# Designing a Minibinder for the BolA Regulator

A histidine sits partway along a helix on the surface of this target, with arginines before and after it on the same helix and a phenylalanine further along. A binder that settles here has to handle an aromatic ring that can also carry charge, strong positive charge and greasy surface, all in a small area. The target is BolA, a DNA-binding transcriptional regulator from Acetobacteraceae.

The binder is a 69-residue minibinder, changed by one or a few mutations at a time, and each variant is compared with the best design so far, the reference. Structures and binding outcomes alike come from computation; nothing here was measured in a lab.

Target sequence: MGKSQMRLNRMKKIVETALAPQEMAIEDESHRHAHHSAVKHAEIGGGETHYRMVIVSQKFMGMNRVQRSRLVHELLREEFTTGLHALALTLKTPEEYESLPKIRP

Starting binder sequence: QLSEEEKELKKLLRKVQDYIFKIMEKIFEENGGNDENYEFPDPLFSELVLDKKAKILKNNPDFQKFLKQ

The predicted pose of the binder on its target:
Amino acid sequence: MGKSQMRLNRMKKIVETALAPQEMAIEDESHRHAHHSAVKHAEIGGGETHYRMVIVSQKFMGMNRVQRSRLVHELLREEFTTGLHALALTLKTPEEYESLPKIRP
Amino acid sequence: QLSEEEKELKKLLRKVQDYIFKIMEKIFEENGGNDENYEFPDPLFSELVLDKKAKILKNNPDFQKFLKQ
């Protein structure tokens, strides 16, 4: 398992433990941000600095968008001390996720 | 092992992050508490970005008051 997988696996376990999500997707998007000056302090491969996450959890019930973002950033705070720069978050309850428009093949 | 200076820096950067979320919550409420009326950019919280924000906030009275809570 490569070094880039280690952060992803840690974050996945933390979110699963804290939020018991019905759905979760995590994508490394570091290549889209390689020109950002903060990324220059990360590894030259440009990995493990920027992630997109979709988290669907009933535990978000009653929380607004800022409260949900704050919770996730608190859960993952240690990652920001070791190279994580930014998270692009979609944080929904199952009911909200079911009401989103879906593209069918 | 982290030096005492490194530990204090990390505490400060954590407080900067907490302060930013406090401001974001206030802005959200001022926009009527509706996600559709305000798109929050995802914040950049790397140590470099937080350090720059700490230097800007160093002399901000509201931030200094926040630190003392």

The histidine is His73. Its helix also carries Arg65, Val66, Ser69, Arg70, Arg77 and Phe80. Beside it run a loop with His85 and a strand with Ala86, Leu87 and Ala88. The starting design is the first reference, and the model does not settle on how it docks, so its contacts can't be listed.

## The first helix and the loop after it

The first variant combines Asp18Ser and Met24Gln on the binder's first helix with Phe45Trp in the loop and Leu48Ala on the second helix. The computed binding outcome for this set, with the reference as the point of comparison, is a loss. The docking stays unsettled, so no contact explains the result, and the four mutations can't be told apart. The starting design remains the reference.

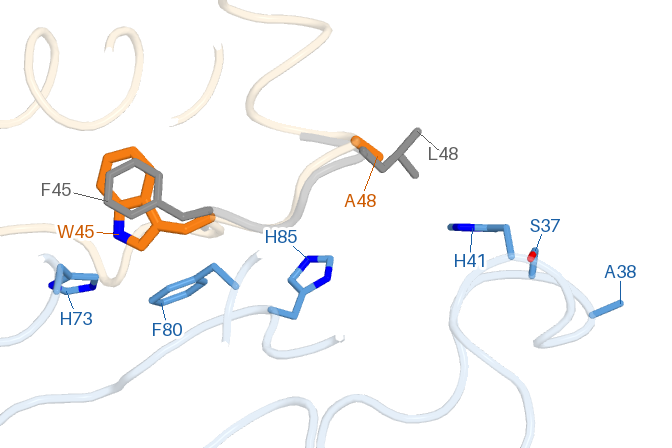
Phe45Trp and Leu48Ala, with the old side chains in gray, the new ones in orange and target residues including His73, Phe80 and His85 in blue. Each close-up shows one of several predicted models, with close polar atoms joined by dashes; the discussion ignores those that don't recur across predictions.

Next is Pro43Val, a single mutation in the loop that trades a rigid ring for a small branched side chain. The Pro43Val variant is predicted to show binding on par with the reference. With no reliable pose before or after, the contacts offer no explanation. The reference keeps its proline.

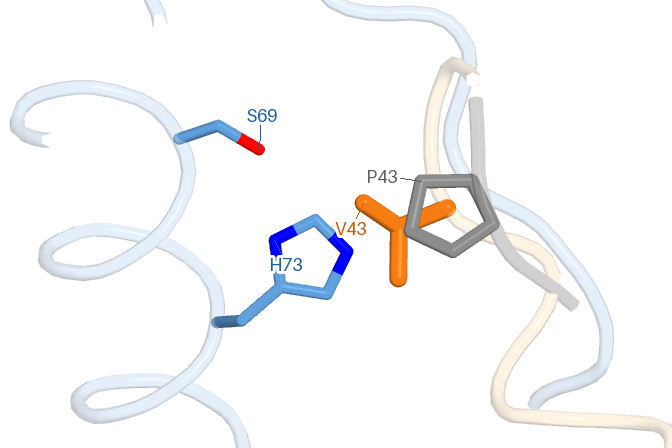
Pro43Val, drawn with the target's Ser69 and His73.

Phe21Asp replaces an aromatic ring in the middle of the first helix with a short, negatively charged side chain. Evaluated for its predicted effect on binding to the target, it gets an unfavorable call. The pose is still uncertain, but one plausible reason is that a charged group can't replace the greasy surface of a phenylalanine. Phe21 stays.

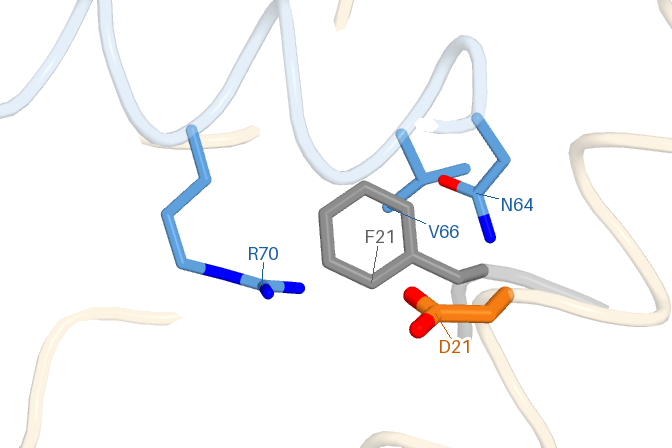
Phe21Asp, with the old binder laid onto the new pose, near the target's Asn64, Val66 and Arg70.

Phe28Tyr, near the end of the same helix, keeps the ring and adds a hydroxyl. Phe28Tyr vs. the reference (predicted binding): advantage to the variant. The model now settles on a pose, in which Tyr28 rests against the target's Asn64 and Val66. A ring with a polar edge plausibly suits a neighborhood that is part polar, part greasy. Tyr28 is carried forward in the new reference.

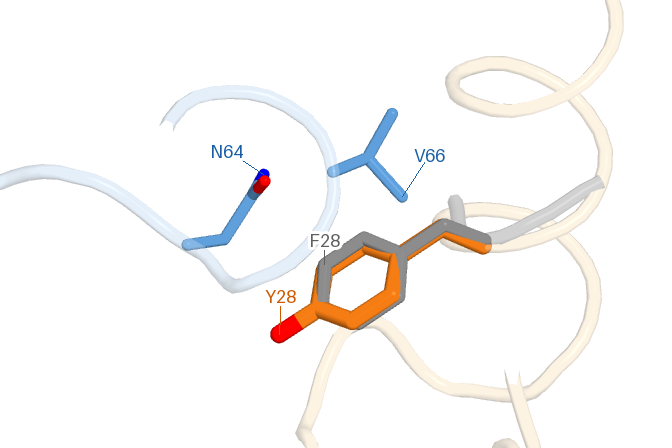
Phe28Tyr beside the target's Asn64 and Val66.

## Around Arg65 and Arg70

With a pose to read, the binder's Asp35 can be seen in the loop, lying against the target's Arg65. Asp35Asn keeps the size and removes the charge. Seemingly, the Asp35Asn variant's predicted affinity for the target is lower than the reference's. The model loses its confident pose. The likely reason is that a neutral side chain gives up the attraction between aspartate and arginine. Asp35 stays.

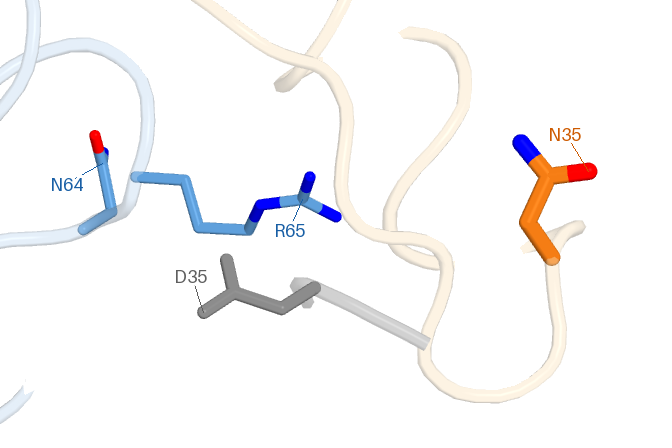
Asp35Asn, laid onto the earlier design's pose, near the target's Asn64 and Arg65.

The following variant joins Glu25Lys to Asp35Leu. In the reference, Glu25 on the first helix touches Val66 and forms a salt bridge with Arg70, while Asp35 lies against Arg65. Of the two, the reference and the Glu25Lys + Asp35Leu variant, the better predicted binder is the reference, by a wide margin. The confident pose is gone. Both mutations remove negative charge next to arginines, and the lysine adds a positive one, which probably repels. How the damage divides between them is unknown, and neither is kept.

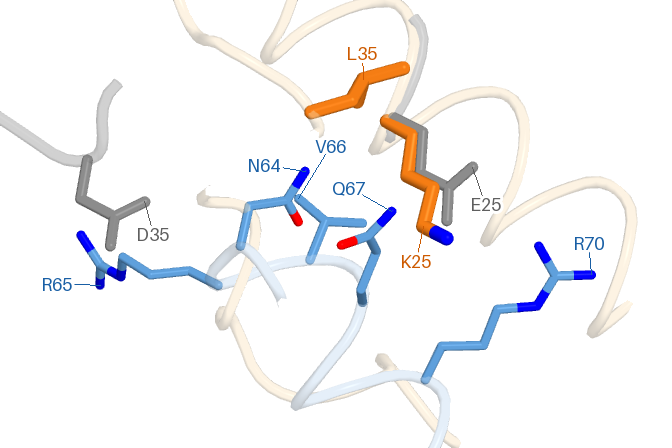
Glu25Lys and Asp35Leu, laid onto the earlier design's pose, near the target's Arg65, Val66 and Arg70.

Tyr38Phe + Leu44Asp changes two loop positions. Tyr38 packs against Val66, and its backbone hydrogen-bonds to Arg65; Leu44 sits on Ala86. The predicted binding outcome for the pair, with the reference as the point of comparison, is a gain. Phe38 still covers Val66, though the backbone bond is no longer seen, and Asp44 now lies against His85. Some neighboring loop contacts disappear too, so the contact list alone doesn't account for the gain. An acidic group beside a histidine is a reasonable match, but the two mutations aren't separated. Both are carried forward.

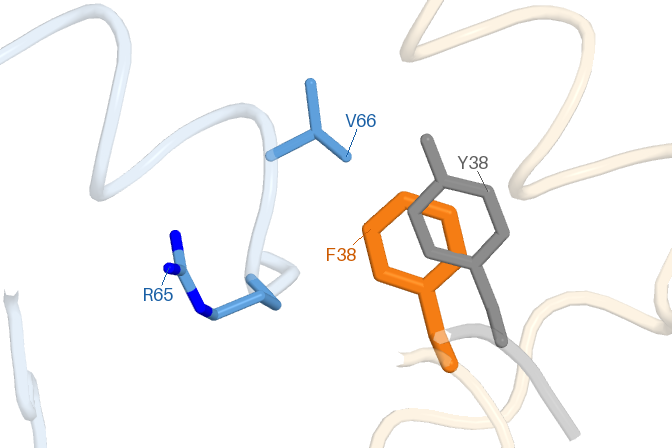
Tyr38Phe near the target's Arg65 and Val66.

## From Asn64 across to His85

Four mutations come together here: Tyr28Phe, Asp42Leu, Ser46Ala and Glu47Tyr. In the reference, Tyr28 covers Asn64 and Val66, Asp42 lies along Leu87 and Ala88, Ser46 rests on His85, and Glu47 makes only slight contact with Phe80 and Thr81. This variant is predicted to show weaker binding than the reference. Phe28 keeps the same two neighbors, Tyr47 reaches His85, and three first-helix residues gain contacts, but Leu42 loses its hold on the strand. That loss may contribute; the grouping prevents a firmer answer. The reference is unchanged.

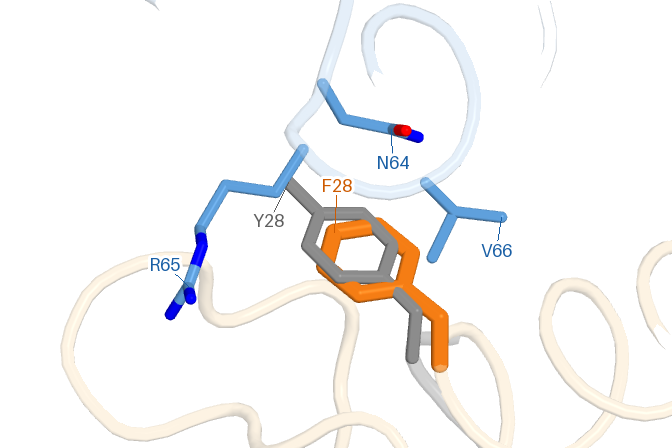
Tyr28Phe beside the target's Asn64, Arg65 and Val66.

Met24Leu + Tyr28Leu + Ser46Tyr + Glu47Ser alters two helix positions and the same pair near His85. Met24 packs on Val66; the other three contacts are as just described. Evaluated for its effect on binding to the target, the set gets a strongly unfavorable predicted call. No confident pose survives. Tyr28Leu removes an aromatic ring from the Asn64 and Val66 site, which may be part of the trouble, though no single mutation can be blamed. All four are dropped.

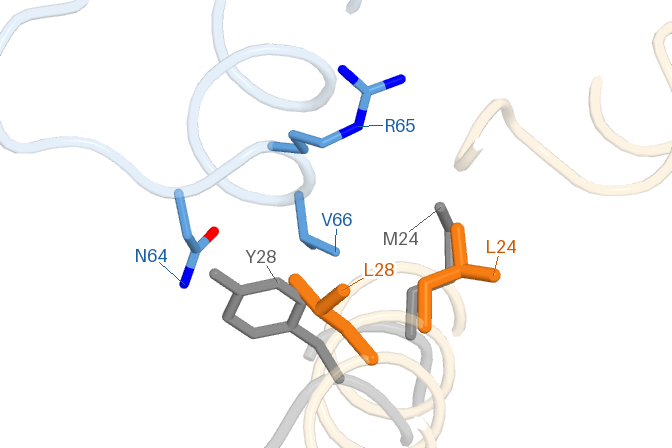
Tyr28Leu and Met24Leu near the target's Asn64, Arg65 and Val66.

## The His73 pocket and the strand

Phe21Ile + Asp42Thr pairs the middle of the first helix with the loop. Phe21 nestles among Ser69, Arg70 and His73, and Asp42 lies on Leu87 and Ala88. Phe21Ile + Asp42Thr vs. the reference (predicted binding): large advantage to the reference. The pose falls apart. Isoleucine is greasy but has no flat ring to set against arginine and histidine, a likely handicap, although the threonine may share the blame. Neither mutation is kept.

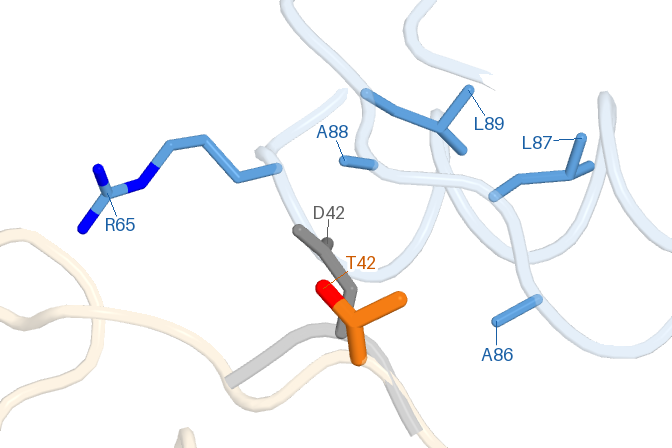
Asp42Thr near the target's Arg65, Leu87 and Ala88.

Phe21Ile returns with Arg14His, Ser46Asn and Glu47Gln. Arg14 lies along the target's Arg77 despite their like charges; Phe21, Ser46 and Glu47 have the contacts already given. Seemingly, this variant's predicted affinity for the target is far lower than the reference's. Again no confident pose remains. The missing ring at position 21 is a common thread with the previous variant, but this too is a mixed set. The reference stands.

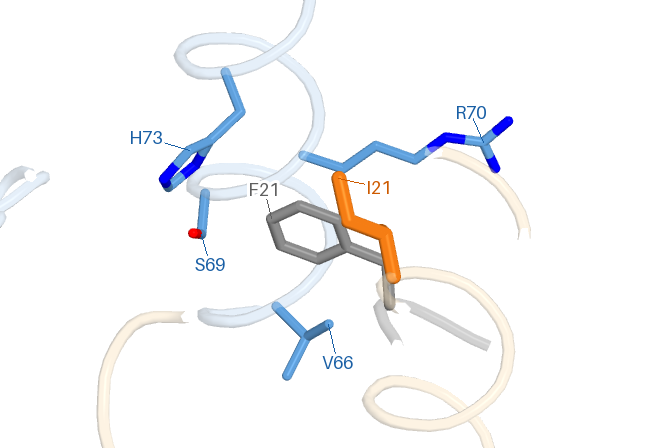
Phe21Ile among the target's Val66, Ser69, Arg70 and His73.

## The loop along the strand

Pro43Val is now tried in the current reference, where Pro43 only grazes His85 and Ala86. Of the two, the reference and the Pro43Val variant, the better predicted binder is the reference. Val43 grazes the same two residues, so the contacts don't explain the drop. Pro43 stays.

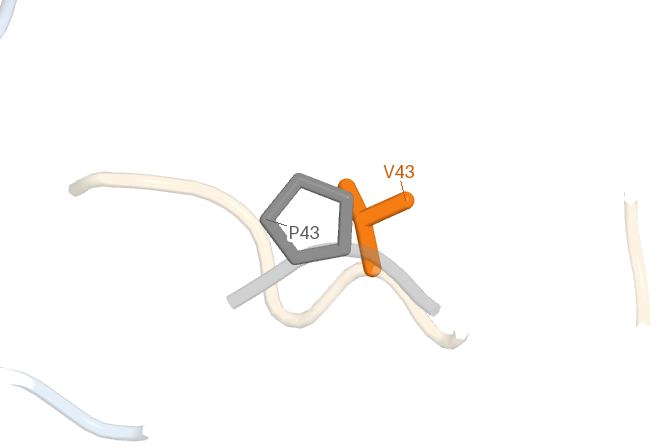
Pro43Val, with no target residue close enough to be drawn.

Asp42Glu + Glu47Asp lengthens one acid and shortens another. Asp42 touches Leu87 and Ala88; Glu47 has its slight contact with Phe80 and Thr81. The predicted binding outcome for the pair, with the reference as the point of comparison, is a loss. Glu42 keeps Ala88 but not Leu87, and Asp47 no longer reaches the target. Charge is preserved at both sites, so side-chain length probably matters at one or both. The reference is unchanged.

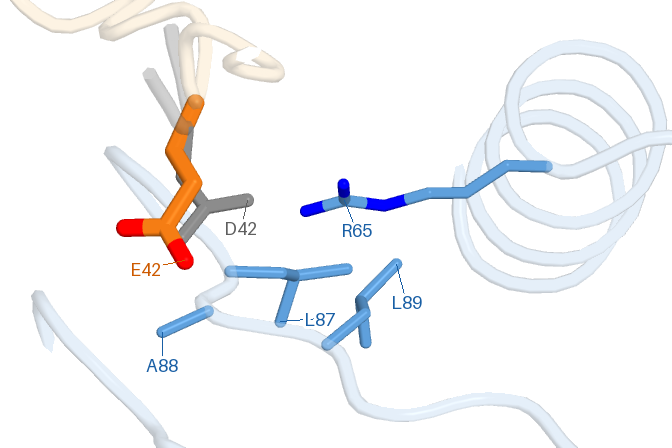
Asp42Glu near the target's Leu87 and Ala88.

Asp42Val, made alone, swaps the acid for a small greasy side chain at the same spot on the strand. The Asp42Val variant is predicted to show weaker binding than the reference. Val42 only brushes Leu87 and no longer reaches Ala88, and this thinner contact is the likely reason. Asp42 stays.

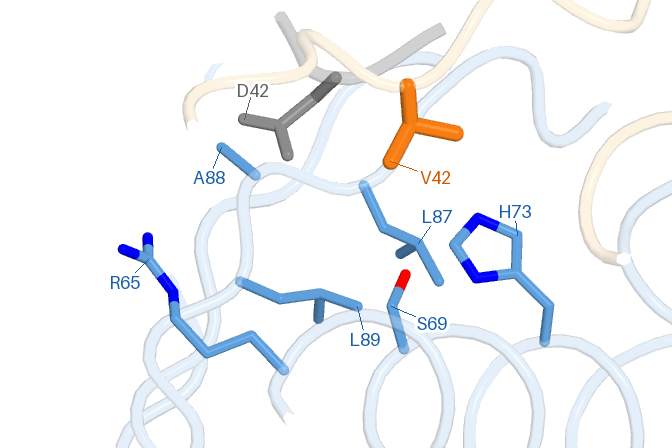
Asp42Val near the target's Leu87 and Ala88.

Pro43Ile + Leu48Val changes two residues at the edge: Pro43 grazes His85 and Ala86, and Leu48 on the second helix grazes the target's Ala38. Evaluated for its effect on binding to the target, the pair gets an unfavorable predicted call. The binder shifts in its pose, and Ile43 still grazes the same residues while Val48 touches nothing steadily. Lys10, Leu13 and Asp18 gain contacts, so the tally doesn't explain the loss. Both mutations are dropped.

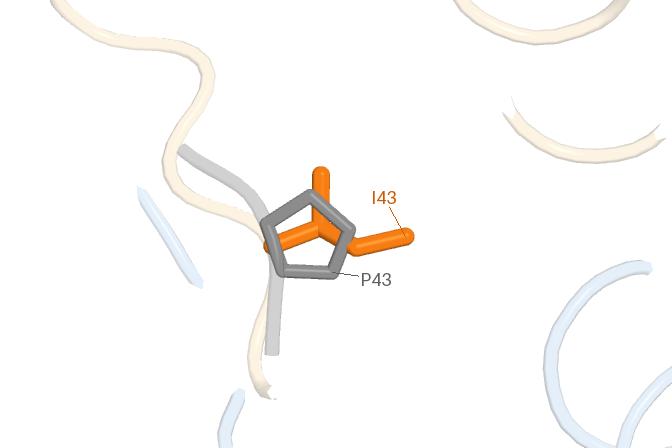
Pro43Ile, with no target residue close enough to be drawn.

Phe40Val + Asp42Val + Pro43Val + Lys53Met reworks the loop and one second-helix position. Phe40 and Lys53 have no steady contact with the target, Asp42 lies on Leu87 and Ala88, and Pro43 grazes His85 and Ala86. This set vs. the reference (predicted binding): large advantage to the variant. Val40 now packs on Arg65, Val66 and Ser69, and Val42 holds Ala88 but not Leu87. Val43 grazes as before, and Met53 touches nothing steadily. The new greasy contact at position 40 is a plausible contributor, but no mutation earns the credit alone. All four are carried forward.

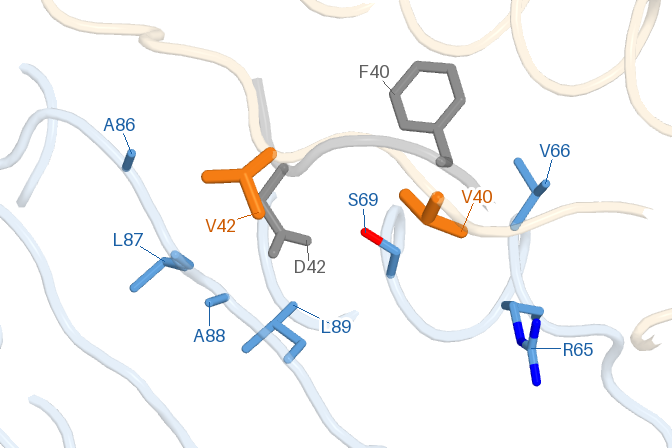
Asp42Val and Phe40Val near the target's Arg65, Val66, Ser69 and Ala88.

## Both sides of the helix

Phe21Trp + Phe38Tyr + Phe45Ile + Leu48Tyr alters three aromatic positions and one greasy one. Phe21 sits among Ser69, Arg70 and His73. Phe38 covers Val66, with its backbone bonded to Arg65. Phe45 packs on His73 and Phe80 and shares a backbone hydrogen bond with His85. Leu48 has no steady contact. Seemingly, this variant's predicted affinity for the target is much lower than the reference's. The confident pose is lost. Tryptophan is bulkier than phenylalanine and isoleucine lacks a ring, so either could disturb the fit. The reference stands.

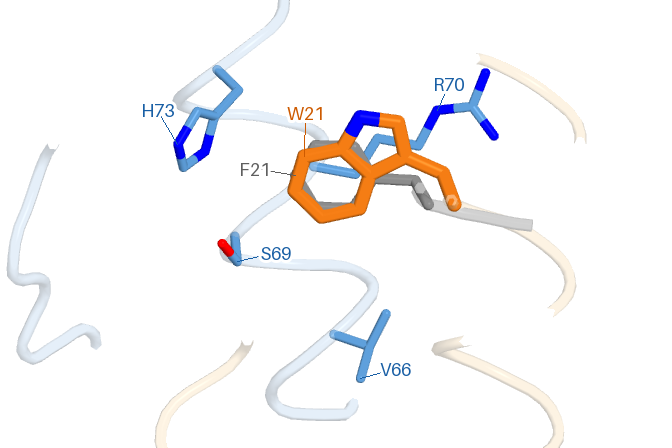
Phe21Trp among the target's Val66, Ser69, Arg70 and His73.

Glu4Pro + Glu25Gly changes two positions on the first helix. Glu4 has no steady contact, while Glu25 packs on Val66 and forms the salt bridge with Arg70. Of the two, the reference and this variant, the better predicted binder is the reference, by a wide margin. Pro4 still touches nothing steadily, and Gly25 only skims Val66. Losing the charged partner for Arg70 is a likely cause, though the proline could also matter. Neither mutation is kept.

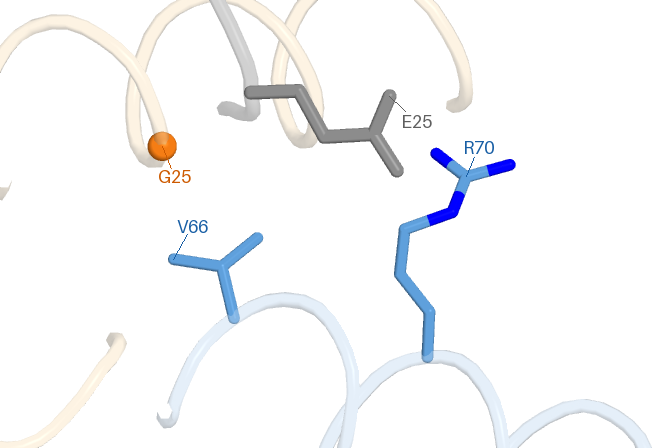
Glu25Gly near the target's Val66 and Arg70.

The best design overall is therefore the one carrying Phe28Tyr, Tyr38Phe, Leu44Asp, Phe40Val, Asp42Val, Pro43Val and Lys53Met, predicted to bind far better than the start.

Final binder sequence: QLSEEEKELKKLLRKVQDYIFKIMEKIYEENGGNDENFEVPVVDFSELVLDKMAKILKNNPDFQKFLKQ

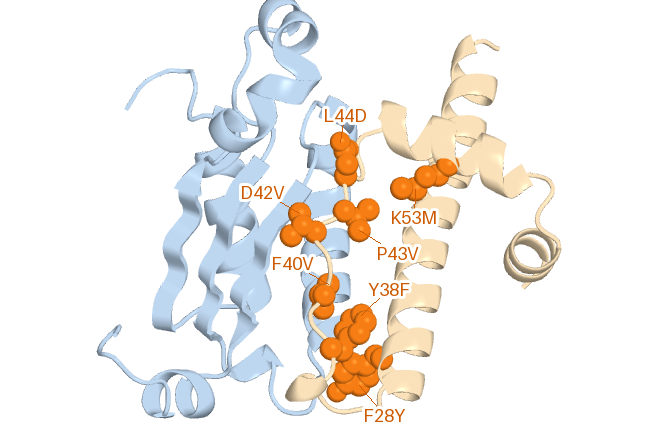
The whole final complex, with the target in pale blue, the binder in pale orange and the side chains that differ from the start as orange spheres.

## What this target wants from a binder

The predictions favor negative charge facing the target's arginines. Glu25 pairs with Arg70 and Asp35 with Arg65. Neutralizing Asp35 alone is predicted to hurt, and every set that removes Glu25 is predicted to fare far worse, though always with a second mutation present. In the final model Asp18 also pairs with Arg77, and Arg14 with the target's Glu78.

They also favor aromatic rings in particular places. Phenylalanine at position 21 fills the space by Ser69, Arg70 and His73; aspartate alone is predicted to be worse there, and isoleucine and tryptophan appear only in losing sets. At position 28, beside Asn64 and Val66, tyrosine is predicted to beat phenylalanine in the one test that isolates it. Phe38 covers Val66, and Phe45 covers His73 and Phe80, but their replacements were never isolated.

Along the loop, small greasy side chains look useful at positions 40 and 42 when they arrive together with Val43 and Met53. Context matters: valine at 42 alone is predicted to be a loss, and valine at 43 alone ranges from neutral to worse. Asp44 beside His85 is promising but untested by itself.

What to avoid, on these predictions, is giving up the acids at positions 25 and 35 that face Arg70 and Arg65, or the phenylalanine ring at position 21. Loop mutations are best judged in combination, since their neighbors seem to change what they are worth.